Engineer: The binder covers a stretch of strands and loops on MobA, a molybdopterin-guanine dinucleotide biosynthesis protein from Eubacteriales, along with the neighbouring helices.

The target sequence is MEEQQQLYAILLMAGNSVRFGKNKLTHLVDNKRMYQYALELILNCSKLFSDIIVVTQYDEIEKSATENNVKVMRNFHSERGIASSIHLGIEAIPEKKDQAYLFLVGDQPWLTEATVRGLVDGWKWSGKGIGCVTFQGQLGNPVIFSWKYRKELMGLSGDRGGKKVLRSHKEDVYYYEVIQQKELEDIDYR

The starting 64-residue minibinder is QDDAFRRRIRRRIASAILRILQILIRRAKESGNDPLAERLKKLFDYYQQLLYMDDDDDDDKNVF

The predicted pose of the binder on its target:
Amino acid sequence: MEEQQQLYAILLMAGNSVRFGKNKLTHLVDNKRMYQYALELILNCSKLFSDIIVVTQYDEIEKSATENNVKVMRNFHSERGIASSIHLGIEAIPEKKDQAYLFLVGDQPWLTEATVRGLVDGWKWSGKGIGCVTFQGQLGNPVIFSWKYRKELMGLSGDRGGKKVLRSHKEDVYYYEVIQQKELEDIDYR
Amino acid sequence: QDDAFRRRIRRRIASAILRILQILIRRAKESGNDPLAERLKKLFDYYQQLLYMDDDDDDDKNVF
Repeated sequence: MEEQQQLYAILLMAGNSVRFGKNKLTHLVDNKRMYQYALELILNCSKLFSDIIVVTQYDEIEKSATENNVKVMRNFHSERGIASSIHLGIEAIPEKKDQAYLFLVGDQPWLTEATVRGLVDGWKWSGKGIGCVTFQGQLGNPVIFSWKYRKELMGLSGDRGGKKVLRSHKEDVYYYEVIQQKELEDIDYR
Repeated sequence: QDDAFRRRIRRRIASAILRILQILIRRAKESGNDPLAERLKKLFDYYQQLLYMDDDDDDDKNVF
């Protein structure tokens, strides 16, 4: 019964970075597109997930995801804030009571497969409704939300993201401690 | 006094303990030793609460 919960990966790849102009996610990091780190990471962990959804506004990212048989939801209005991307990701999933969502961003190239697997395993065992990675008191992505938080996530608006839901339910969070801070860091090139 | 310094030290110590407990819990589960895994989980929950008991900081700024 408890092992029947369906976990879905939602990759949020629709935003822009002011520092990189339109789309930092296509910028090269050690000769590989920044977004490809997250996409390949989740594909290597694909057995953890019932499905993988990419939310993006960019043709390149959509093409890459489609070539790997990953479902794509196009967000042409990323200026509306991150809530619109969260909604599109969740809407791509048939509504069922026993589902959960792992959210990941495209700008954490140093996140590891071991961390994703450790978070998922520990979260399932904990019985908590939320799972989050942490380093020495800092919280970061990925974040897992169980079905009980679906309505709250769909009720978000504007630039209000998953942290708003997490802050309201800290008693129901499983925290997975990582070894290195760099796993949680987004990357900014100069 | 340096409250920020003491907080950093507490966080580093708790982080190291949590990482060790994560390994020990995983090994207890893999060996089928559920009583040990449950005792280790209680220790994990204790140190996790120490780390996040004071949450006035904006320590979730990296969360989406």

How do they meet?

Analyst: Two binder helices lie across the target's Trp125 and its strand from Tyr174 to Glu177. An acidic tail then runs past target Leu139 and ends in a hydrophobic pocket. Every structure and outcome here is a prediction, with no experimental measurement behind it. Each round alters the template, the best design so far.

Engineer: The first round changes serine 15 to asparagine and leucine 18 to tryptophan. Both original residues touch the target's Glu177, Ser15 through a hydrogen bond, and Ser15 also meets Gln136. How is the pair categorised?

Analyst: Strongly affinity-reducing, by prediction. No reliable bound arrangement emerges, so there are no new contacts to interpret. Larger side chains may crowd this helix face, but neither substitution can be blamed alone.

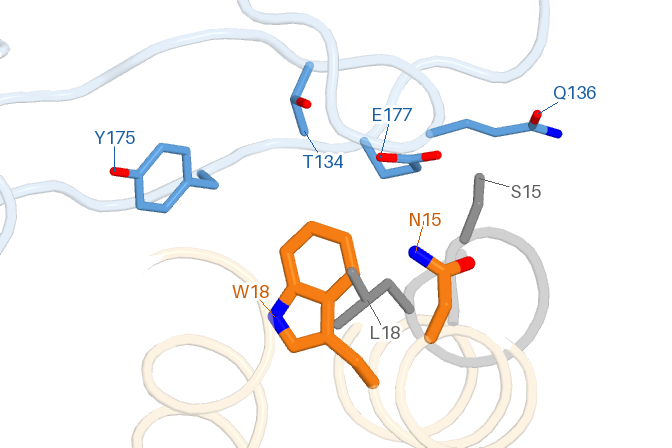
Serine 15 to asparagine and leucine 18 to tryptophan near Gln136 and Glu177, with old side chains gray, new ones orange and target residues blue. Throughout, dashed lines are the polar contacts of just the one model drawn; the text goes by what most predictions agree on, which may be fewer bonds.

Engineer: Next come lysine 41 to valine and glutamine 48 to tyrosine. Lys41 lies against target Trp125 and Ser126, while Gln48 hydrogen-bonds to the backbone of target Tyr175. Is this variant expected to bind less well than the template?

Analyst: Yes, weaker binding is predicted. Val41 keeps only Trp125, and Tyr48 touches Thr134 and Tyr175 without the hydrogen bond. The shorter valine or the bulkier ring could be responsible.

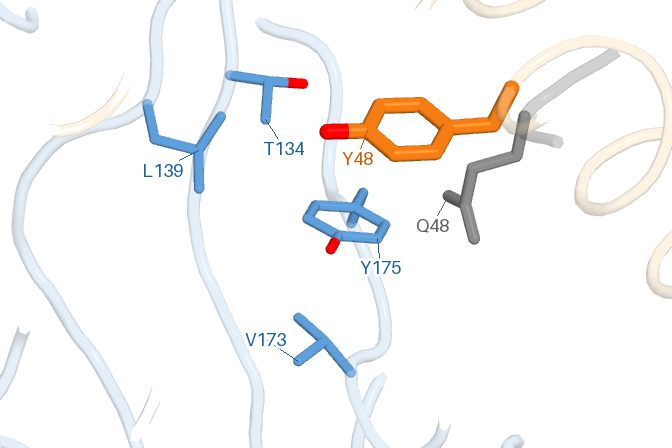
Glutamine 48 to tyrosine, near target Thr134 and Tyr175.

Engineer: Does alanine 37 to phenylalanine raise, lower or preserve predicted binding? Ala37 only grazes the target's Trp125.

Analyst: It raises predicted binding. Phe37 rests against Trp125, and the binder's Phe44 now joins it. An aromatic ring probably covers the tryptophan as a methyl group cannot. This becomes the template, despite losing a salt bridge between binder Asp55 and target Lys170.

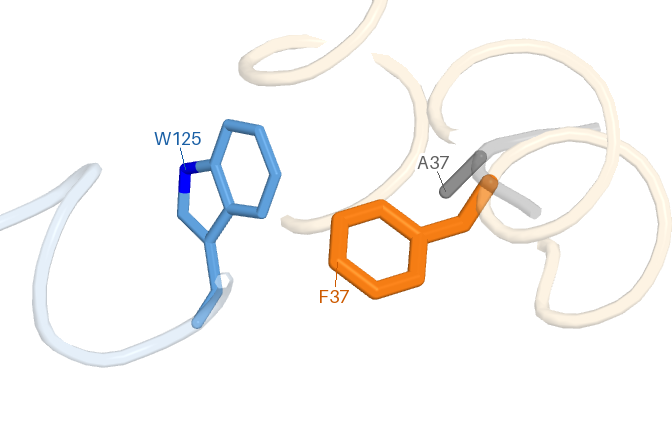
Alanine 37 to phenylalanine, beside target Trp125.

Engineer: Now valine 63 to threonine and phenylalanine 64 to isoleucine. Val63 contacts target Leu139, Gly140 and Lys163, and Phe64 occupies the pocket lined by Leu12, Ile82, Ile86, Phe103, Val143 and Phe145. Is that bad news?

Analyst: Neither good nor bad in the prediction, so the template stays. Thr63 makes only glancing contact. Ile64 no longer reaches Ile82 or Phe145, but stays in the pocket with backbone hydrogen bonds to Asn141 and Gly162, which may suffice.

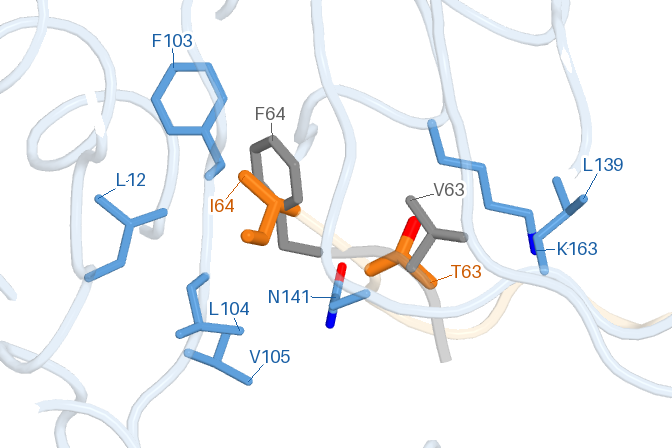
Valine 63 to threonine and phenylalanine 64 to isoleucine, among target Leu12, Phe103, Leu139 and Lys163.

Engineer: Asp60 touches target Leu139 and forms a salt bridge with Arg167. Which category fits aspartate 60 to glutamate?

Analyst: Affinity-neutral, as modelled, and it is not kept. Glu60 holds Leu139 and pairs with Lys170 instead, as binder Asp55 also does. Exchanging one positive partner for another seems an even trade.

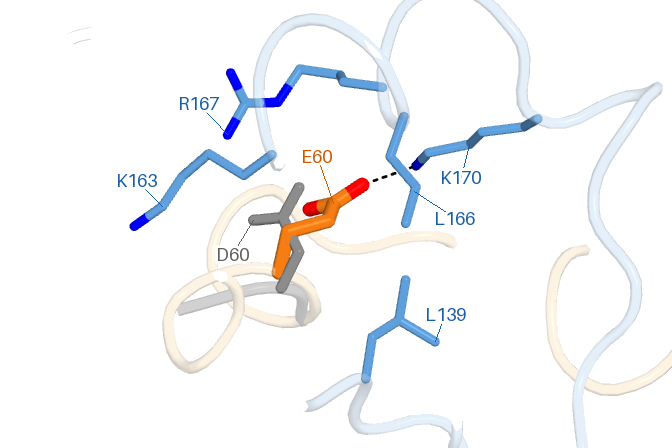
Aspartate 60 to glutamate, near target Leu139, Arg167 and Lys170.

Engineer: In this template Lys41 leans on target Trp125. Is the lysine 41 to proline variant predicted to bind less well?

Analyst: Yes, weaker binding is expected. Pro41 still touches Trp125, so the contact itself explains little. Proline lacks the backbone hydrogen a helix needs and may distort this one. Like the earlier valine, it also removes a long, charged side chain.

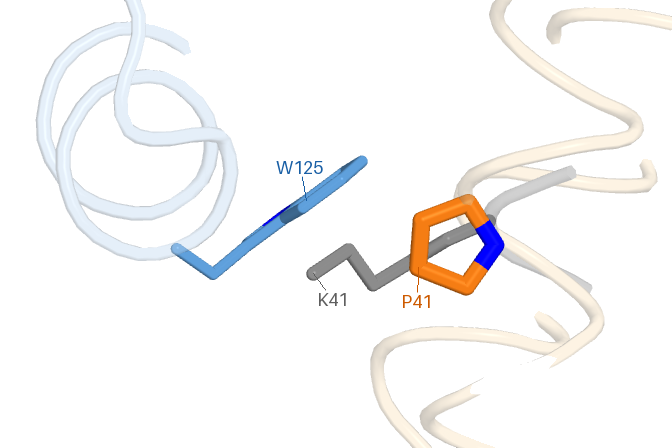
Lysine 41 to proline, beside target Trp125.

Engineer: The backbone of Asn62 hydrogen-bonds to target Asn141. What does asparagine 62 to aspartate do to binding?

Analyst: It preserves predicted binding, leaving the template unchanged. Asp62 loses that bond and merely brushes Asp159, Gly161 and Lys163. Binder Tyr52 gains contacts with Thr134 and Gly137, perhaps offsetting the looser tail.

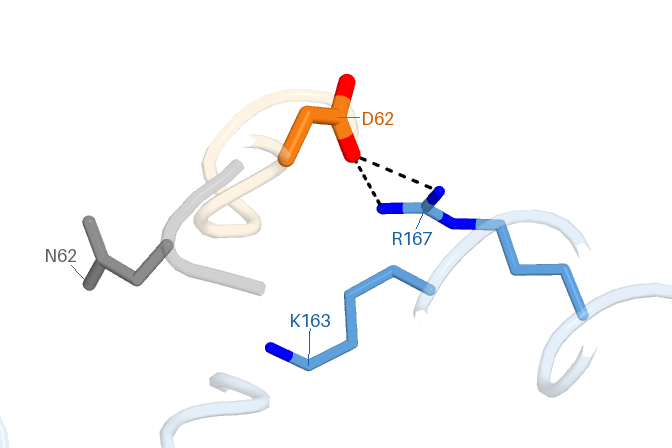
Asparagine 62 to aspartate near target Lys163 and Arg167, with the old binder overlaid on the new pose.

Engineer: Is glutamine 48 to methionine bad news, given that Gln48 lies against target Tyr175 and bonds to its backbone?

Analyst: Neither good nor bad, by prediction, and Gln48 stays. Methionine keeps the contact without the hydrogen bond. That bond therefore looks dispensable, and its loss is unlikely to explain the earlier tyrosine variant by itself.

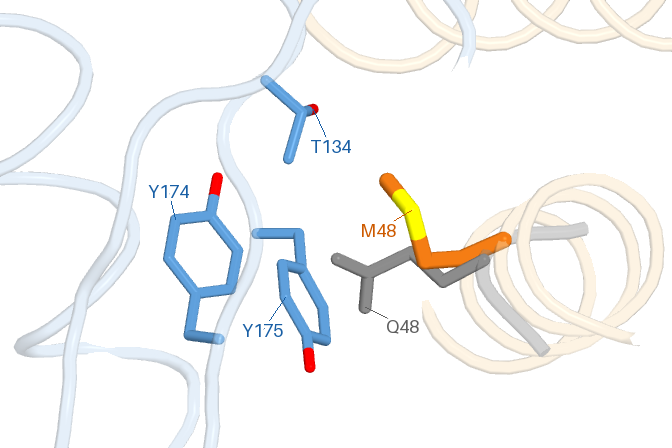
Glutamine 48 to methionine, near target Tyr174 and Tyr175.

Engineer: Asp55 has no lasting target contact in the template. How is aspartate 55 to methionine classed?

Analyst: Affinity-enhancing in the prediction, and it is carried forward. Met55 settles against target Leu139, Lys170 and Tyr175. A flexible nonpolar chain probably suits the leucine, the tyrosine ring and the lysine's hydrocarbon stem better than a short carboxylate does.

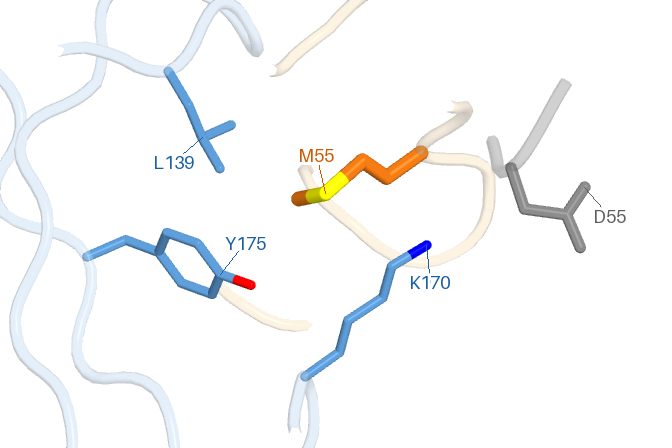
Aspartate 55 to methionine, among target Leu139, Lys170 and Tyr175.

Engineer: Its neighbour Asp56 also lacks a steady partner. Is weaker binding expected from aspartate 56 to threonine?

Analyst: No, comparable binding is predicted, and the template stands. Thr56 finds no partner either, so the side chain here probably matters little.

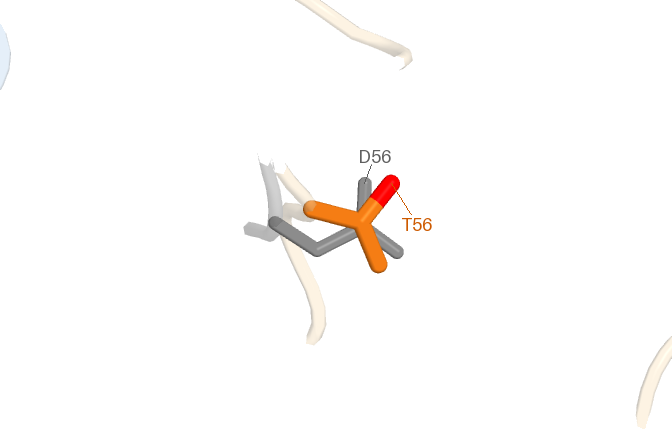
Aspartate 56 to threonine, with no target residue close enough to draw.

Engineer: Back to Asn62 and its backbone bond with target Asn141. Does asparagine 62 to arginine raise, lower or preserve modelled binding?

Analyst: It preserves modelled binding and is not adopted. Arg62 keeps the bond, reaches Leu184 and Glu185, and forms a salt bridge with Asp186. The added contacts bring no clear gain, and the position appears to accept either charge.

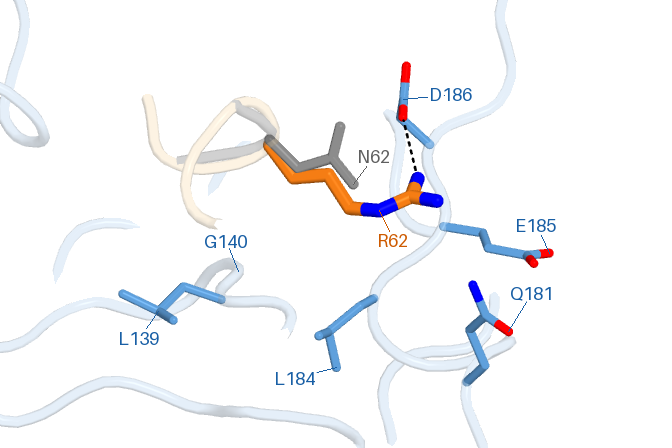
Asparagine 62 to arginine, near target Leu184, Glu185 and Asp186.

Engineer: Is phenylalanine 64 to methionine bad news? Phe64 fills the pocket, with backbone bonds to target Asn141, Gly162 and Lys163.

Analyst: The predicted news is neutral, so Phe64 remains. Met64 touches Leu12, Ile86 and Phe103 and keeps the bonds to Asn141 and Gly162. Together with the isoleucine variant, this suggests the pocket does not require a ring.

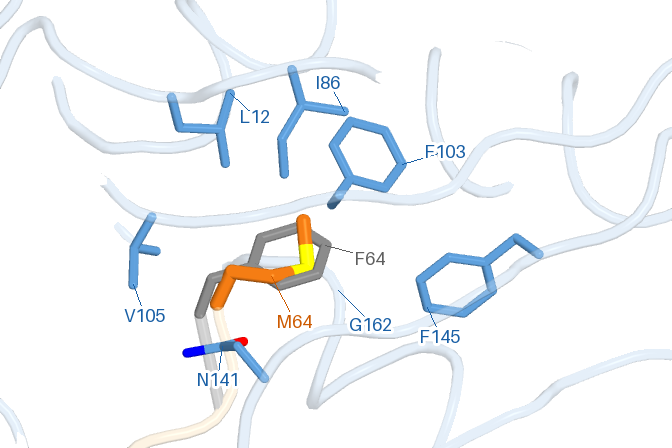
Phenylalanine 64 to methionine, among target Leu12, Ile86, Phe103 and Phe145.

Engineer: Val63 sits against target Leu139 and Gly140 and bonds through its backbone to Lys163. Categorise valine 63 to tyrosine.

Analyst: Affinity-reducing, as computed. Tyr63 only skims Lys163, and binder Asp59 and Asp60 lose their hold on Leu139. The ring may be too large for the site, displacing the tail where valine-sized threonine was tolerated.

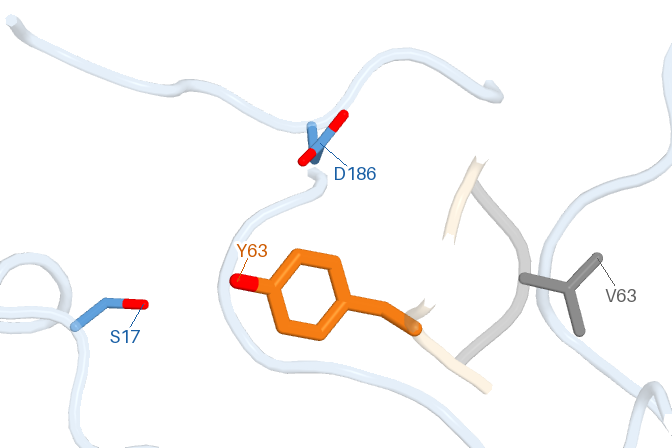
Valine 63 to tyrosine near target Ser17 and Asp186, with the old binder overlaid on the new pose.

Engineer: Take arginine 12 to asparagine with methionine 55 to phenylalanine. Arg12 grazes target Gln136, while Met55 contacts Leu139, Lys170 and Tyr175. Is this variant predicted to bind less well?

Analyst: No, similar binding is expected, and neither is kept. Asn12 stays marginal, and Phe55 retains Leu139 and Lys170 but not Tyr175. Nonpolar character may matter more than exact shape at position 55.

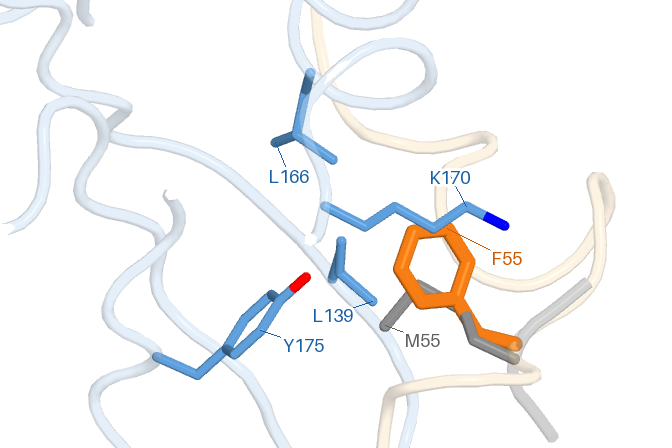
Methionine 55 to phenylalanine, near target Leu139, Lys170 and Tyr175.

Engineer: What about tyrosine 52 to arginine with aspartate 58 to serine? Tyr52 hydrogen-bonds to target Thr134 and touches Gly137 and Tyr175, while Asp58 brushes Gln138. Does computed binding rise, fall or hold?

Analyst: It rises in the prediction, and both enter the template. Arg52 lies along Lys170 and Tyr175, and Ser58 has no steady partner. Binder Asp57 gains a salt bridge with Lys170, while Met55 and Asp59 reach Gly137. The tail may be better seated, though the credit cannot be divided.

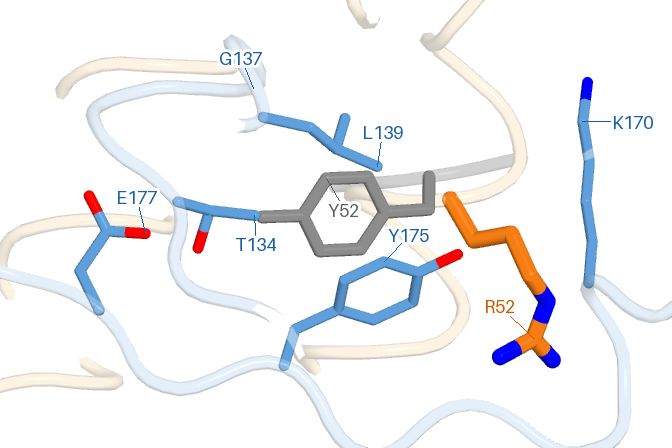
Tyrosine 52 to arginine, near target Thr134, Lys170 and Tyr175.

Engineer: Gln22 touches target Tyr176 and hydrogen-bonds to the backbone of Glu177. Is glutamine 22 to methionine bad news?

Analyst: Yes, it is bad news for predicted binding. Met22 sits by Asp121 and Gly122 instead, and binder Ser15 loses its bond to Glu177, although Arg11 gains a salt bridge there. The glutamine amide probably holds the first helix in register along the strand.

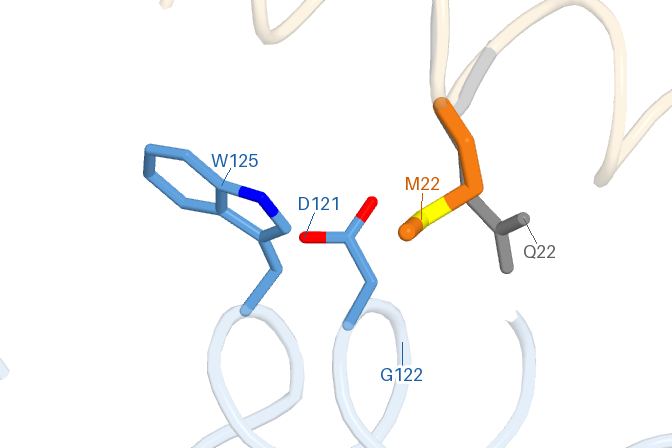
Glutamine 22 to methionine near target Asp121, Gly122 and Trp125, with the old binder overlaid on the new pose.

Engineer: Consider aspartate 59 to glutamate with valine 63 to alanine. Asp59 touches target Gly137 and pairs backbones with Leu139, and Val63 contacts Leu139, Gly140 and Lys163. Which category applies?

Analyst: Affinity-reducing, by prediction. Glu59 forms a salt bridge with Arg167 but leaves Leu139, and Ala63 only grazes Ile82 and Gly161. Binder Asp57 loses Arg167 too. The tail seems to shift, and either substitution could be the cause.

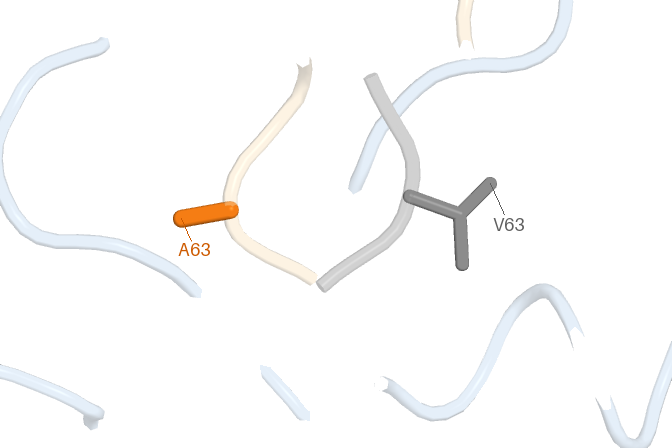
Valine 63 to alanine, with the old binder overlaid on the new pose and no target residue close enough to draw.

Engineer: Which design is best overall?

Analyst: The one carrying alanine 37 to phenylalanine, tyrosine 52 to arginine, aspartate 55 to methionine and aspartate 58 to serine. It is predicted to bind far better than the start, with a confidently modelled interface.

Its sequence is QDDAFRRRIRRRIASAILRILQILIRRAKESGNDPLFERLKKLFDYYQQLLRMDMDDSDDKNVF

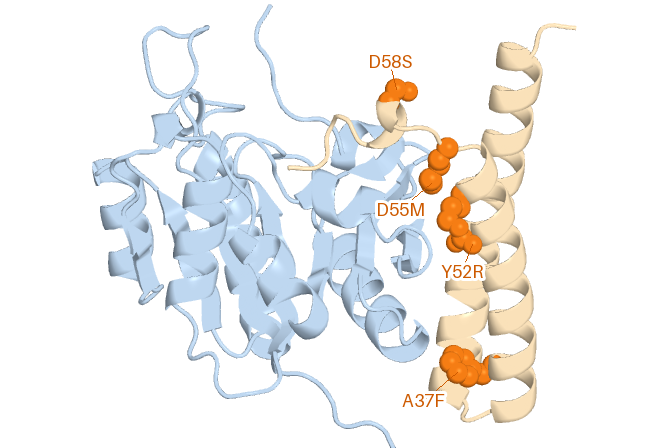
The whole final complex, with the target pale blue, the binder pale orange and side chains that differ from the start as orange spheres.

Engineer: So what does this target want from a binder?

Analyst: The predictions favor nonpolar cover in two places: an aromatic ring at binder position 37 against target Trp125, and methionine or perhaps phenylalanine at 55 against Leu139 and Lys170. Along the target's Glu177 they favor keeping hydrogen-bonding Ser15 and Gln22, with Leu18 between them. Gln48 or methionine suits Tyr175, and Arg52 helps there at least when paired with Ser58.

In the tail they favor acidic residues at 57 and 60 facing target Lys170 and Arg167, a valine-sized residue at 63, and a sizeable hydrophobic one at 64, anchored by backbone hydrogen bonds. Positions 56 and 62 look permissive.

They disfavor proline at 41, methionine at 22 and tyrosine at 63. Also best avoided are the pairings of Asn15 with Trp18, Val41 with Tyr48, and Glu59 with Ala63.